The target was the archaeal 50S ribosomal protein L24, a component of the large ribosomal subunit; the sequence used may represent a single domain. The site lay along a strand near its N-terminus and took in neighbouring loops and part of the lysine-rich C-terminal tail.

The target sequence was: MVTYPDLDNTSYFTNRLLENKAGEKKGKIIMWRNKGEEIFRMILTCPECGTVNEKKQEFAKKPYRPNCDNCGAKFVIAKLKKEKPKK

The starting binder, a 123-residue nanobody, was: EVKLVESGGGLVQPGGSLRLSCAASGGDSRILSEGWYRQTPGKQRDLVADISFFGRLRYGDSVKGRFTISRDNTKNTVYLQMNSLKPEDTAVYYCARRVPGYDDYLDNAYYYWGQGTQVTVSS

In silico complex, binder last:
Amino acid sequence: MVTYPDLDNTSYFTNRLLENKAGEKKGKIIMWRNKGEEIFRMILTCPECGTVNEKKQEFAKKPYRPNCDNCGAKFVIAKLKKEKPKK
Amino acid sequence: EVKLVESGGGLVQPGGSLRLSCAASGGDSRILSEGWYRQTPGKQRDLVADISFFGRLRYGDSVKGRFTISRDNTKNTVYLQMNSLKPEDTAVYYCARRVPGYDDYLDNAYYYWGQGTQVTVSS
């Protein structure tokens, strides 16, 4: 059973739509890392096969490239353009 | 660019109720949390209530049991139902959205703020 993150104890969090090969946004990923840990946790709904992957994964470097364990599809979590935040 | 517009503030007697609304327009999908903060003159903004992306609710200690936050995704609007209001609830109430930074790390997270709406609880 996946425990959703406590944002107060979270160092990394992303929520993205995932595209299949046809470019349709039929999947999604929530990926996070708890403070003090190196492993990432995720809930990935594969846009190709529909499998919901609830797993932990390590990444050697950015950009992070999670995958579907059922069909092997791979994805990229790219950085966004920097914006100047309002205080 | 996100624009947040608060409404529903005003003057109310102790024990009364108010419902604040925050309509959001523009901006985008990577929301860590959204909610309400309040501020009195000379003090920092304090958390009143928020909803995380996953639906987890947080409340400030002084409002637990009296205030309820909720979200209408179809209207992109967040509400704060305030019951059993007390004079110490008097403040400017700000709607806020917290977003992750460009690299999804929370060290770079920041807030979008509304203009604020005054709530005054006085007999």

All structures were predicted, and effects on binding were computed from the modelled interfaces rather than measured. Residues were numbered sequentially along each chain, not by an antibody scheme.

In the starting model, the binder's CDR3 lay against the target strand, with Asp104 and Leu106 forming backbone hydrogen bonds to target Phe13 and Ser11, respectively. Binder Leu32 in CDR1 and Phe53 and Phe54 in CDR2 gathered around target Phe13, while binder Tyr102 met the tail. Each mutant was made from the best design so far, initially this one, and compared with it. All changes were in the binder.

With Tyr105→Asp in CDR3, engagement with the target was predicted to be impaired. The tyrosine had rested against target Tyr12, Arg33 and Lys62 and hydrogen-bonded to Arg33 and Tyr64. The mutant could not be placed reliably. A carboxylate might seem suited to these basic neighbours, but the short aspartate probably lacked the ring's reach and surface.

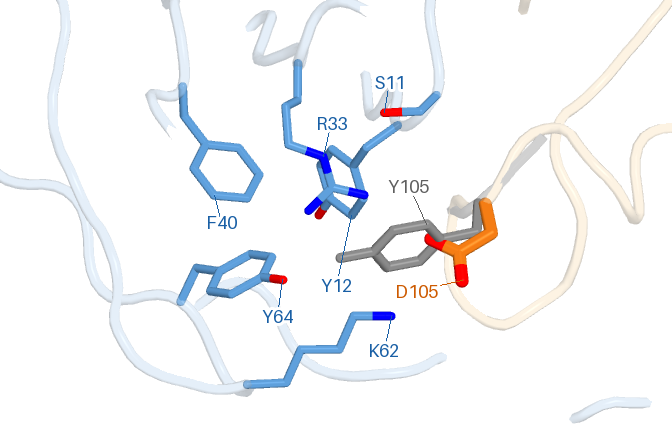
Tyr105→Asp is shown near target Tyr12, Arg33, Lys62 and Tyr64, with the old side chain gray, the new one orange and target residues blue. Dashes in these pictures mark polar contacts in a single prediction; the discussion ignores those that don't recur across predictions.

Asp103→Leu, also in CDR3, was expected to lower affinity greatly. The aspartate had only grazed target Tyr12 and Lys62, yet no dependable complex emerged without it. Its contacts did not explain so large an effect; it may have supported the loop's shape or complemented nearby positive charge.

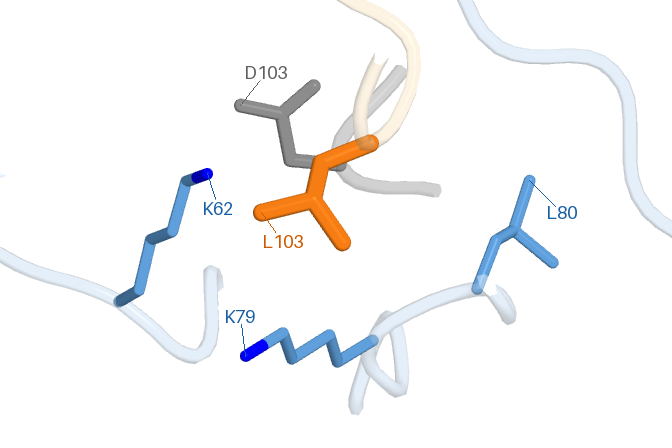
Asp103→Leu is shown with target Lys62, Lys79 and Leu80.

Phe53→Lys in CDR2 seemed to hurt predicted binding. The phenylalanine had lain against target Phe13, Asn15 and Ile30, whereas the mutant's position on the target was uncertain. This largely nonpolar patch probably offered little compensation for stripping water from a charged amine.

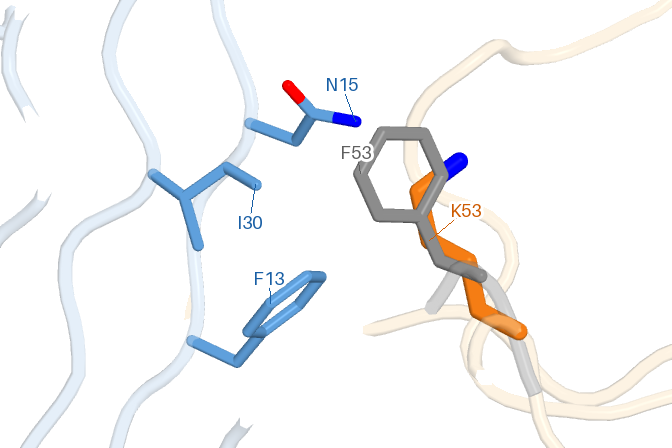
Phe53→Lys is shown with target Phe13, Asn15 and Ile30.

The calculations indicated that Asp104→Thr in CDR3 strongly disfavored complex formation. Besides its backbone bond to target Phe13, the aspartate had packed against and hydrogen-bonded to Tyr12 and Thr14 and formed a salt bridge with Arg16. Threonine can hydrogen-bond but carries no charge, which may explain why the mutant had no well-defined binding mode.

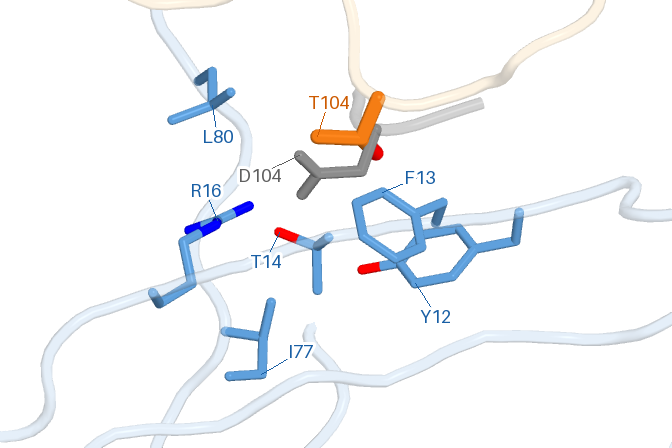
Asp104→Thr is shown with target Tyr12, Phe13, Thr14 and Arg16.

When the binder took on Tyr105→Ser, its modelled engagement weakened. No reliable arrangement replaced the ring's contacts with target Tyr12, Arg33, Lys62 and Tyr64. Serine retained a hydroxyl but held it close to the backbone, suggesting, as aspartate had, that a small polar group could not span this surface.

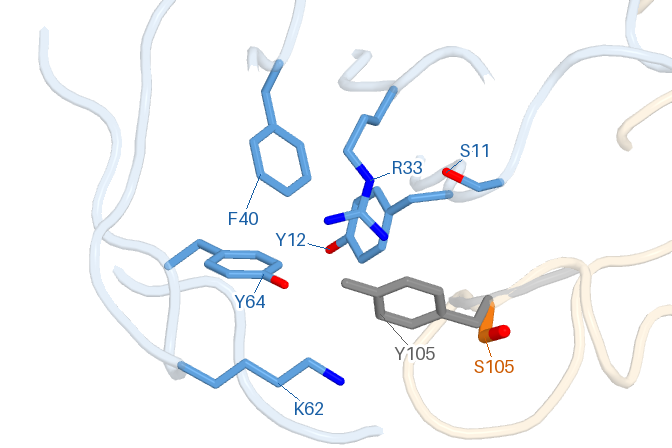
Tyr105→Ser is shown with target Tyr12, Arg33, Lys62 and Tyr64.

Ile31→Thr in CDR1 was expected to leave affinity about the same. The isoleucine had merely brushed target Phe13, and threonine made no persistent contact, consistent with a peripheral position. Elsewhere, binder Asp103 gained a backbone hydrogen bond to target Lys62, while Asp104 lost its hydrogen bond to target Tyr12. The starting sequence remained the best design so far.

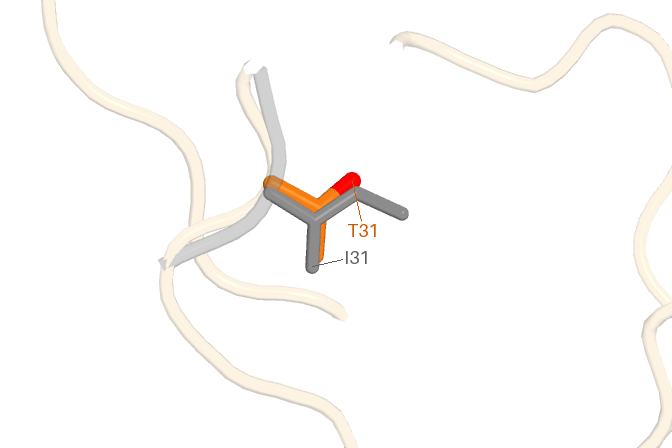
Ile31→Thr is shown with no target residue near enough to be drawn.

Arg58→Lys in CDR2 seemed to help predicted binding and was carried forward. Arginine had scarcely reached target Asp8, whereas lysine formed a salt bridge with it. Nearby, binder Arg56 exchanged its salt bridge to target Asp6 for a hydrogen bond to the backbone of Tyr4. Binder Tyr102 and Leu106 gained packing, while Leu32 and Phe53 lost some. The compact amine may have fitted this acidic loop better, although the many adjustments left no single contact as the evident cause.

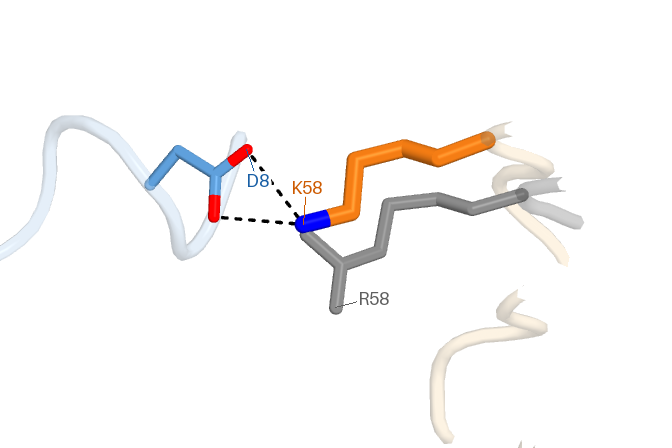
Arg58→Lys is shown with target Asp8.

According to the calculations, Phe53→Ile disfavored complex formation. In this background the ring had rested on target Asn15, while isoleucine only skimmed Leu7 and Asn15. Among other rearrangements, binder Arg56 recovered its salt bridge to target Asp6 but lost its bond to Tyr4. The smaller side chain, though still hydrophobic, may have left this part of the interface underfilled.

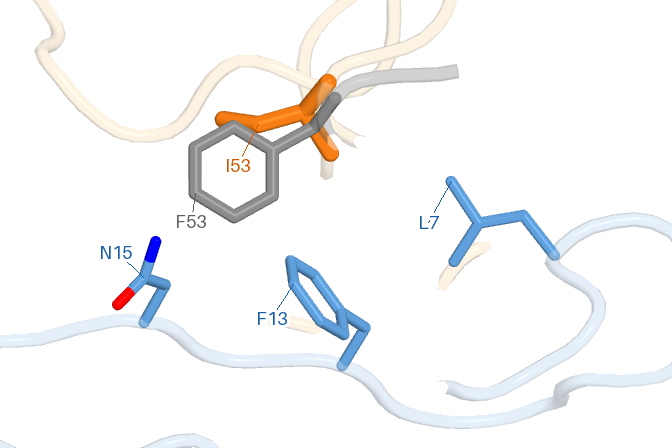
Phe53→Ile is shown with target Leu7, Phe13 and Asn15.

With Asp104→Gly/Leu106→Met in CDR3, engagement was predicted to be impaired. Glycine kept the backbone bond to target Phe13 but gave up the interactions with Tyr12, Thr14 and Arg16. Methionine preserved the backbone bond to target Ser11 and met Tyr12 in place of Leu7 and Phe13, and the binder shifted on the target. Losing the carboxylate was a plausible cost, but the two changes could not be separated.

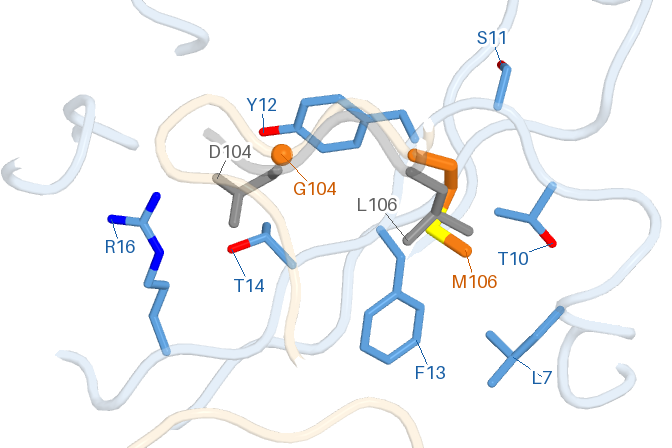
Asp104→Gly/Leu106→Met is shown with target Leu7, Ser11, Tyr12, Phe13, Thr14 and Arg16.

Tyr102→Asp/Tyr110→Trp, both in CDR3, was expected to lower affinity. Tyr102 had lain along target Lys81, Glu83, Lys84 and Pro85, with a backbone bond to Lys81, while Tyr110 had no stable contact in this background. The mutant gave no trustworthy complex. Loss of aromatic packing along the tail may have mattered, as may the added bulk of tryptophan.

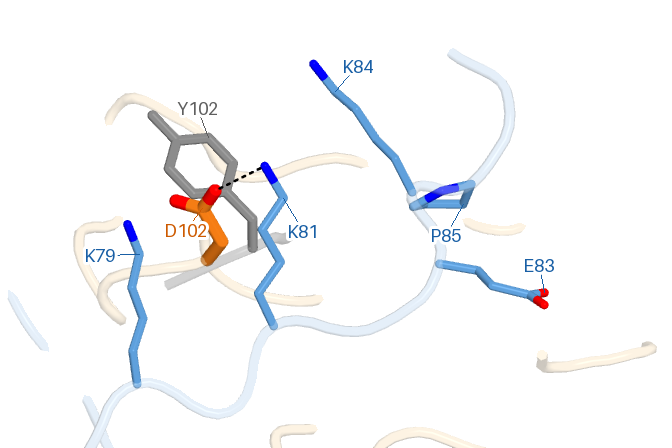
Tyr102→Asp is shown with target Lys81, Glu83, Lys84 and Pro85.

Lys58→Tyr/Leu106→Asn seemed to hurt predicted binding severely. The pair removed the charge facing target Asp8 and put a polar amide where leucine had contacted target Leu7, Thr10, Ser11 and Phe13. The binder's placement became uncertain, and either change could have been responsible.

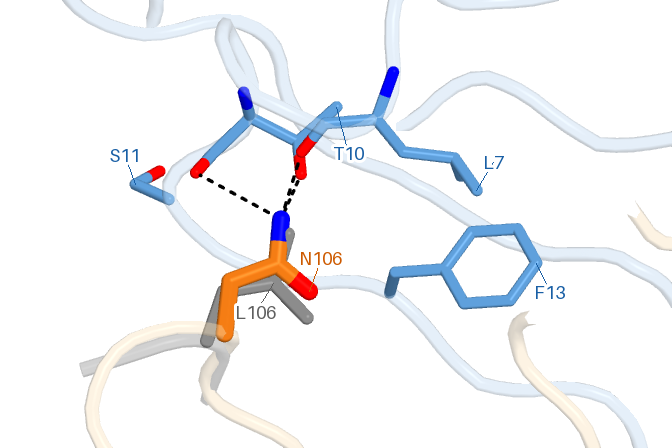
Leu106→Asn is shown with target Leu7, Thr10, Ser11 and Phe13.

The calculations indicated that Arg56→His/Asp104→Val strongly disfavored complex formation. Arg56 in CDR2 had reached target Asp6 and the backbone of Tyr4, and histidine is shorter and mostly neutral. Valine could reproduce neither the side-chain hydrogen bonds of Asp104 nor its salt bridge to target Arg16. No reliable complex was obtained, as with threonine at 104, although the histidine may also have contributed.

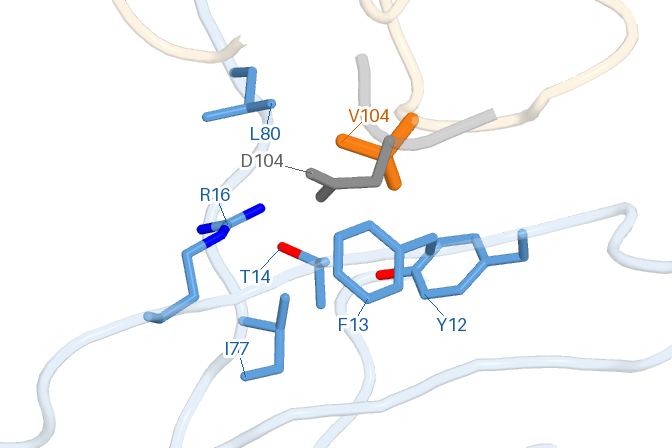
Asp104→Val is shown with target Tyr12, Phe13, Thr14 and Arg16.

When the binder took on Phe54→Leu/Asp104→Ser, its modelled engagement was greatly impaired. Phe54 had covered a nonpolar patch of target Tyr4, Pro5, Leu7 and Phe13. Leucine offered less surface, and serine removed the charge opposite target Arg16. The mutant had no clear placement, and the share of each change was unresolved. The best design so far still carried only Arg58→Lys.

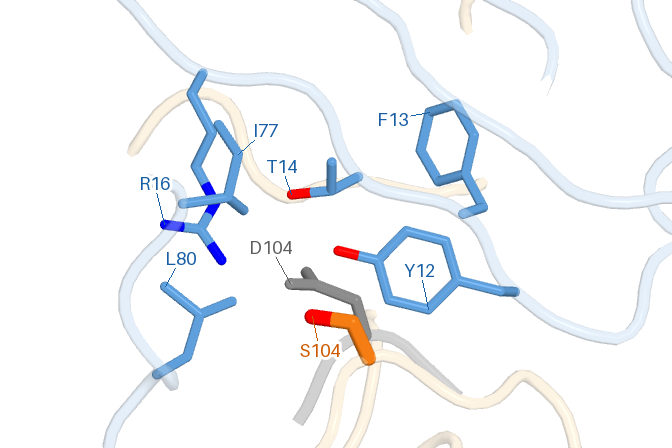
Asp104→Ser is shown with target Tyr12, Phe13, Thr14 and Arg16.

Phe53→Ile/Pro100→Leu was expected to raise affinity, and both changes were kept. Phe53 had contacted target Asn15, and Pro100 in CDR3 had made no lasting contact; both new side chains packed against target Phe13. Binder Leu32, Phe54 and Asp104 also gained contacts with target Leu7, Ile30 and Phe13, respectively, although Arg30 lost its packing on target Leu80 and Arg56 its bond to target Tyr4. Because Phe53→Ile alone had been unfavorable in the same background, Leu100 made the difference, perhaps by completing a hydrophobic enclosure around target Phe13. Whether it needed the isoleucine was not tested.

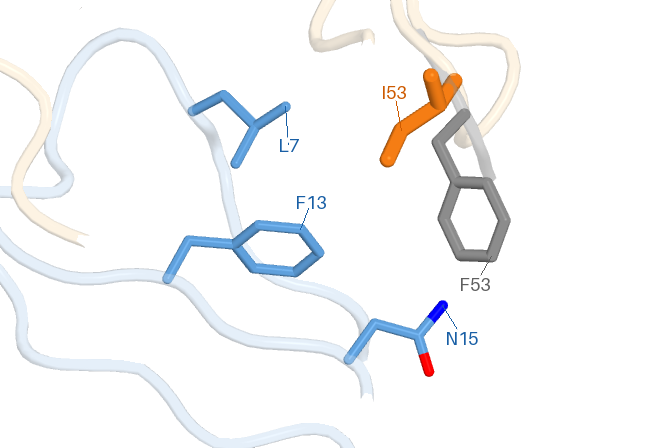
Phe53→Ile is shown with target Leu7, Phe13 and Asn15.

Arg30→Val in CDR1 seemed to hurt predicted binding badly. Arginine had made only marginal contact with target Leu80. Valine instead met target Phe13, while binder Asp104 lost its packing on that ring. These modest differences did not account for the size of the effect, but an added hydrophobic contact with Phe13 was evidently no guarantee of improvement.

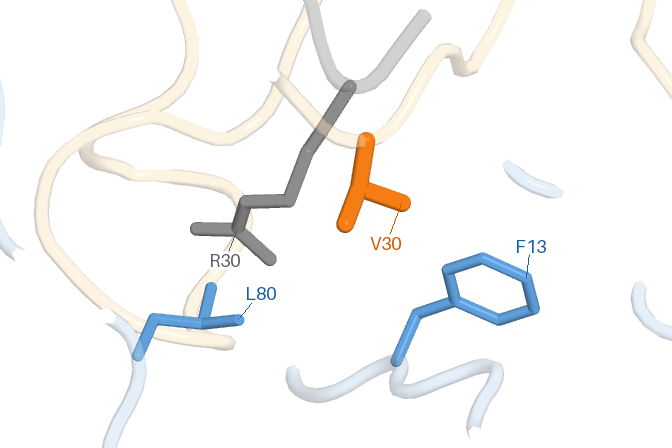
Arg30→Val is shown with target Phe13 and Leu80.

According to the calculations, Leu106→Pro favored complex formation, and it was carried forward. Proline retained packing on target Thr10, Tyr12 and Phe13 but left Leu7 and, lacking an amide hydrogen, no longer bonded to Ser11. Binder Ile53 now reached target Leu7, and Arg30 returned to target Leu80, close to the like charge of Arg16. Binder Tyr105 lost its packing on target Lys62 and its bond to Tyr64. The contacts alone did not explain the gain; proline may have held CDR3 nearer its bound shape.

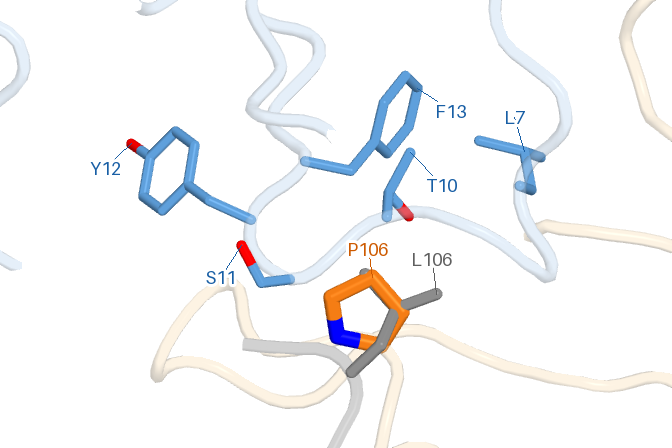
Leu106→Pro is shown with target Leu7, Thr10, Ser11, Tyr12 and Phe13.

With Lys58→Arg, engagement was predicted to be impaired, so lysine was retained. Both residues formed a salt bridge with target Asp8, but with arginine, binder Tyr102 lost its packing on target Lys81 and Pro106 its packing on target Phe13. Lysine was thus preferred in two backgrounds, apparently for its geometry or indirect effects rather than for the salt bridge alone.

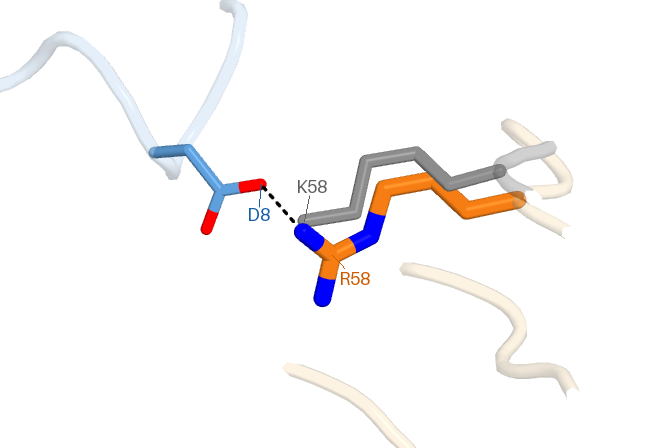
Lys58→Arg is shown with target Asp8.

The best design overall carried Phe53→Ile/Arg58→Lys/Pro100→Leu/Leu106→Pro. It was predicted to bind far better than the starting design, and its interface was modelled with confidence.

Its sequence was: EVKLVESGGGLVQPGGSLRLSCAASGGDSRILSEGWYRQTPGKQRDLVADISIFGRLKYGDSVKGRFTISRDNTKNTVYLQMNSLKPEDTAVYYCARRVLGYDDYPDNAYYYWGQGTQVTVSS

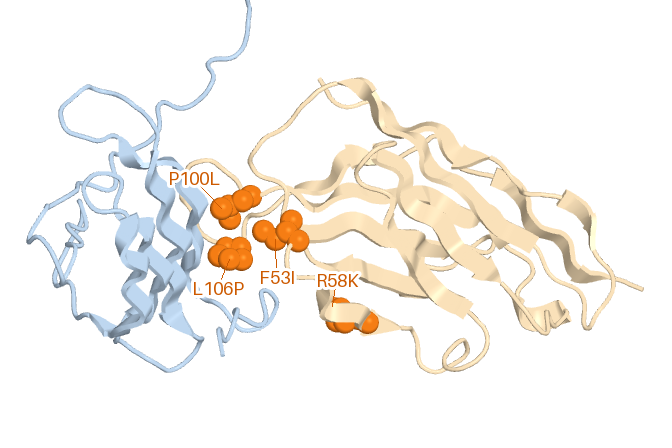
The final complex is shown with the target pale blue, the binder pale orange and the side chains that differ from the start as orange spheres.

Taken together, the predictions favored a binder that combined a polar anchor on the target strand with a hydrophobic cluster around target Phe13. The anchor was binder Asp104, whose backbone paired with the strand while its side chain engaged target Tyr12, Thr14 and Arg16; every mutant lacking it fared worse, although only threonine was tested alone. The cluster comprised binder Leu32, Ile53, Phe54, Leu100 and Pro106, with isoleucine at 53 favored only alongside Leu100, and proline preferred to leucine at 106. Around this core, binder Tyr102 and Tyr105 supplied broad aromatic surfaces for the target's tail and Tyr12, respectively. Complementary charges lined the edge, where binder Arg56 met target Asp6, binder Lys58 and Arg98 met target Asp8, and binder Asp107 met target Lys35.

The predictions disfavored lysine at binder position 53, small polar residues at 105 and arginine in place of lysine at 58. They also weighed heavily against replacing Asp103 with leucine or Arg30 with valine, so a charged residue with little direct contact could not be assumed dispensable.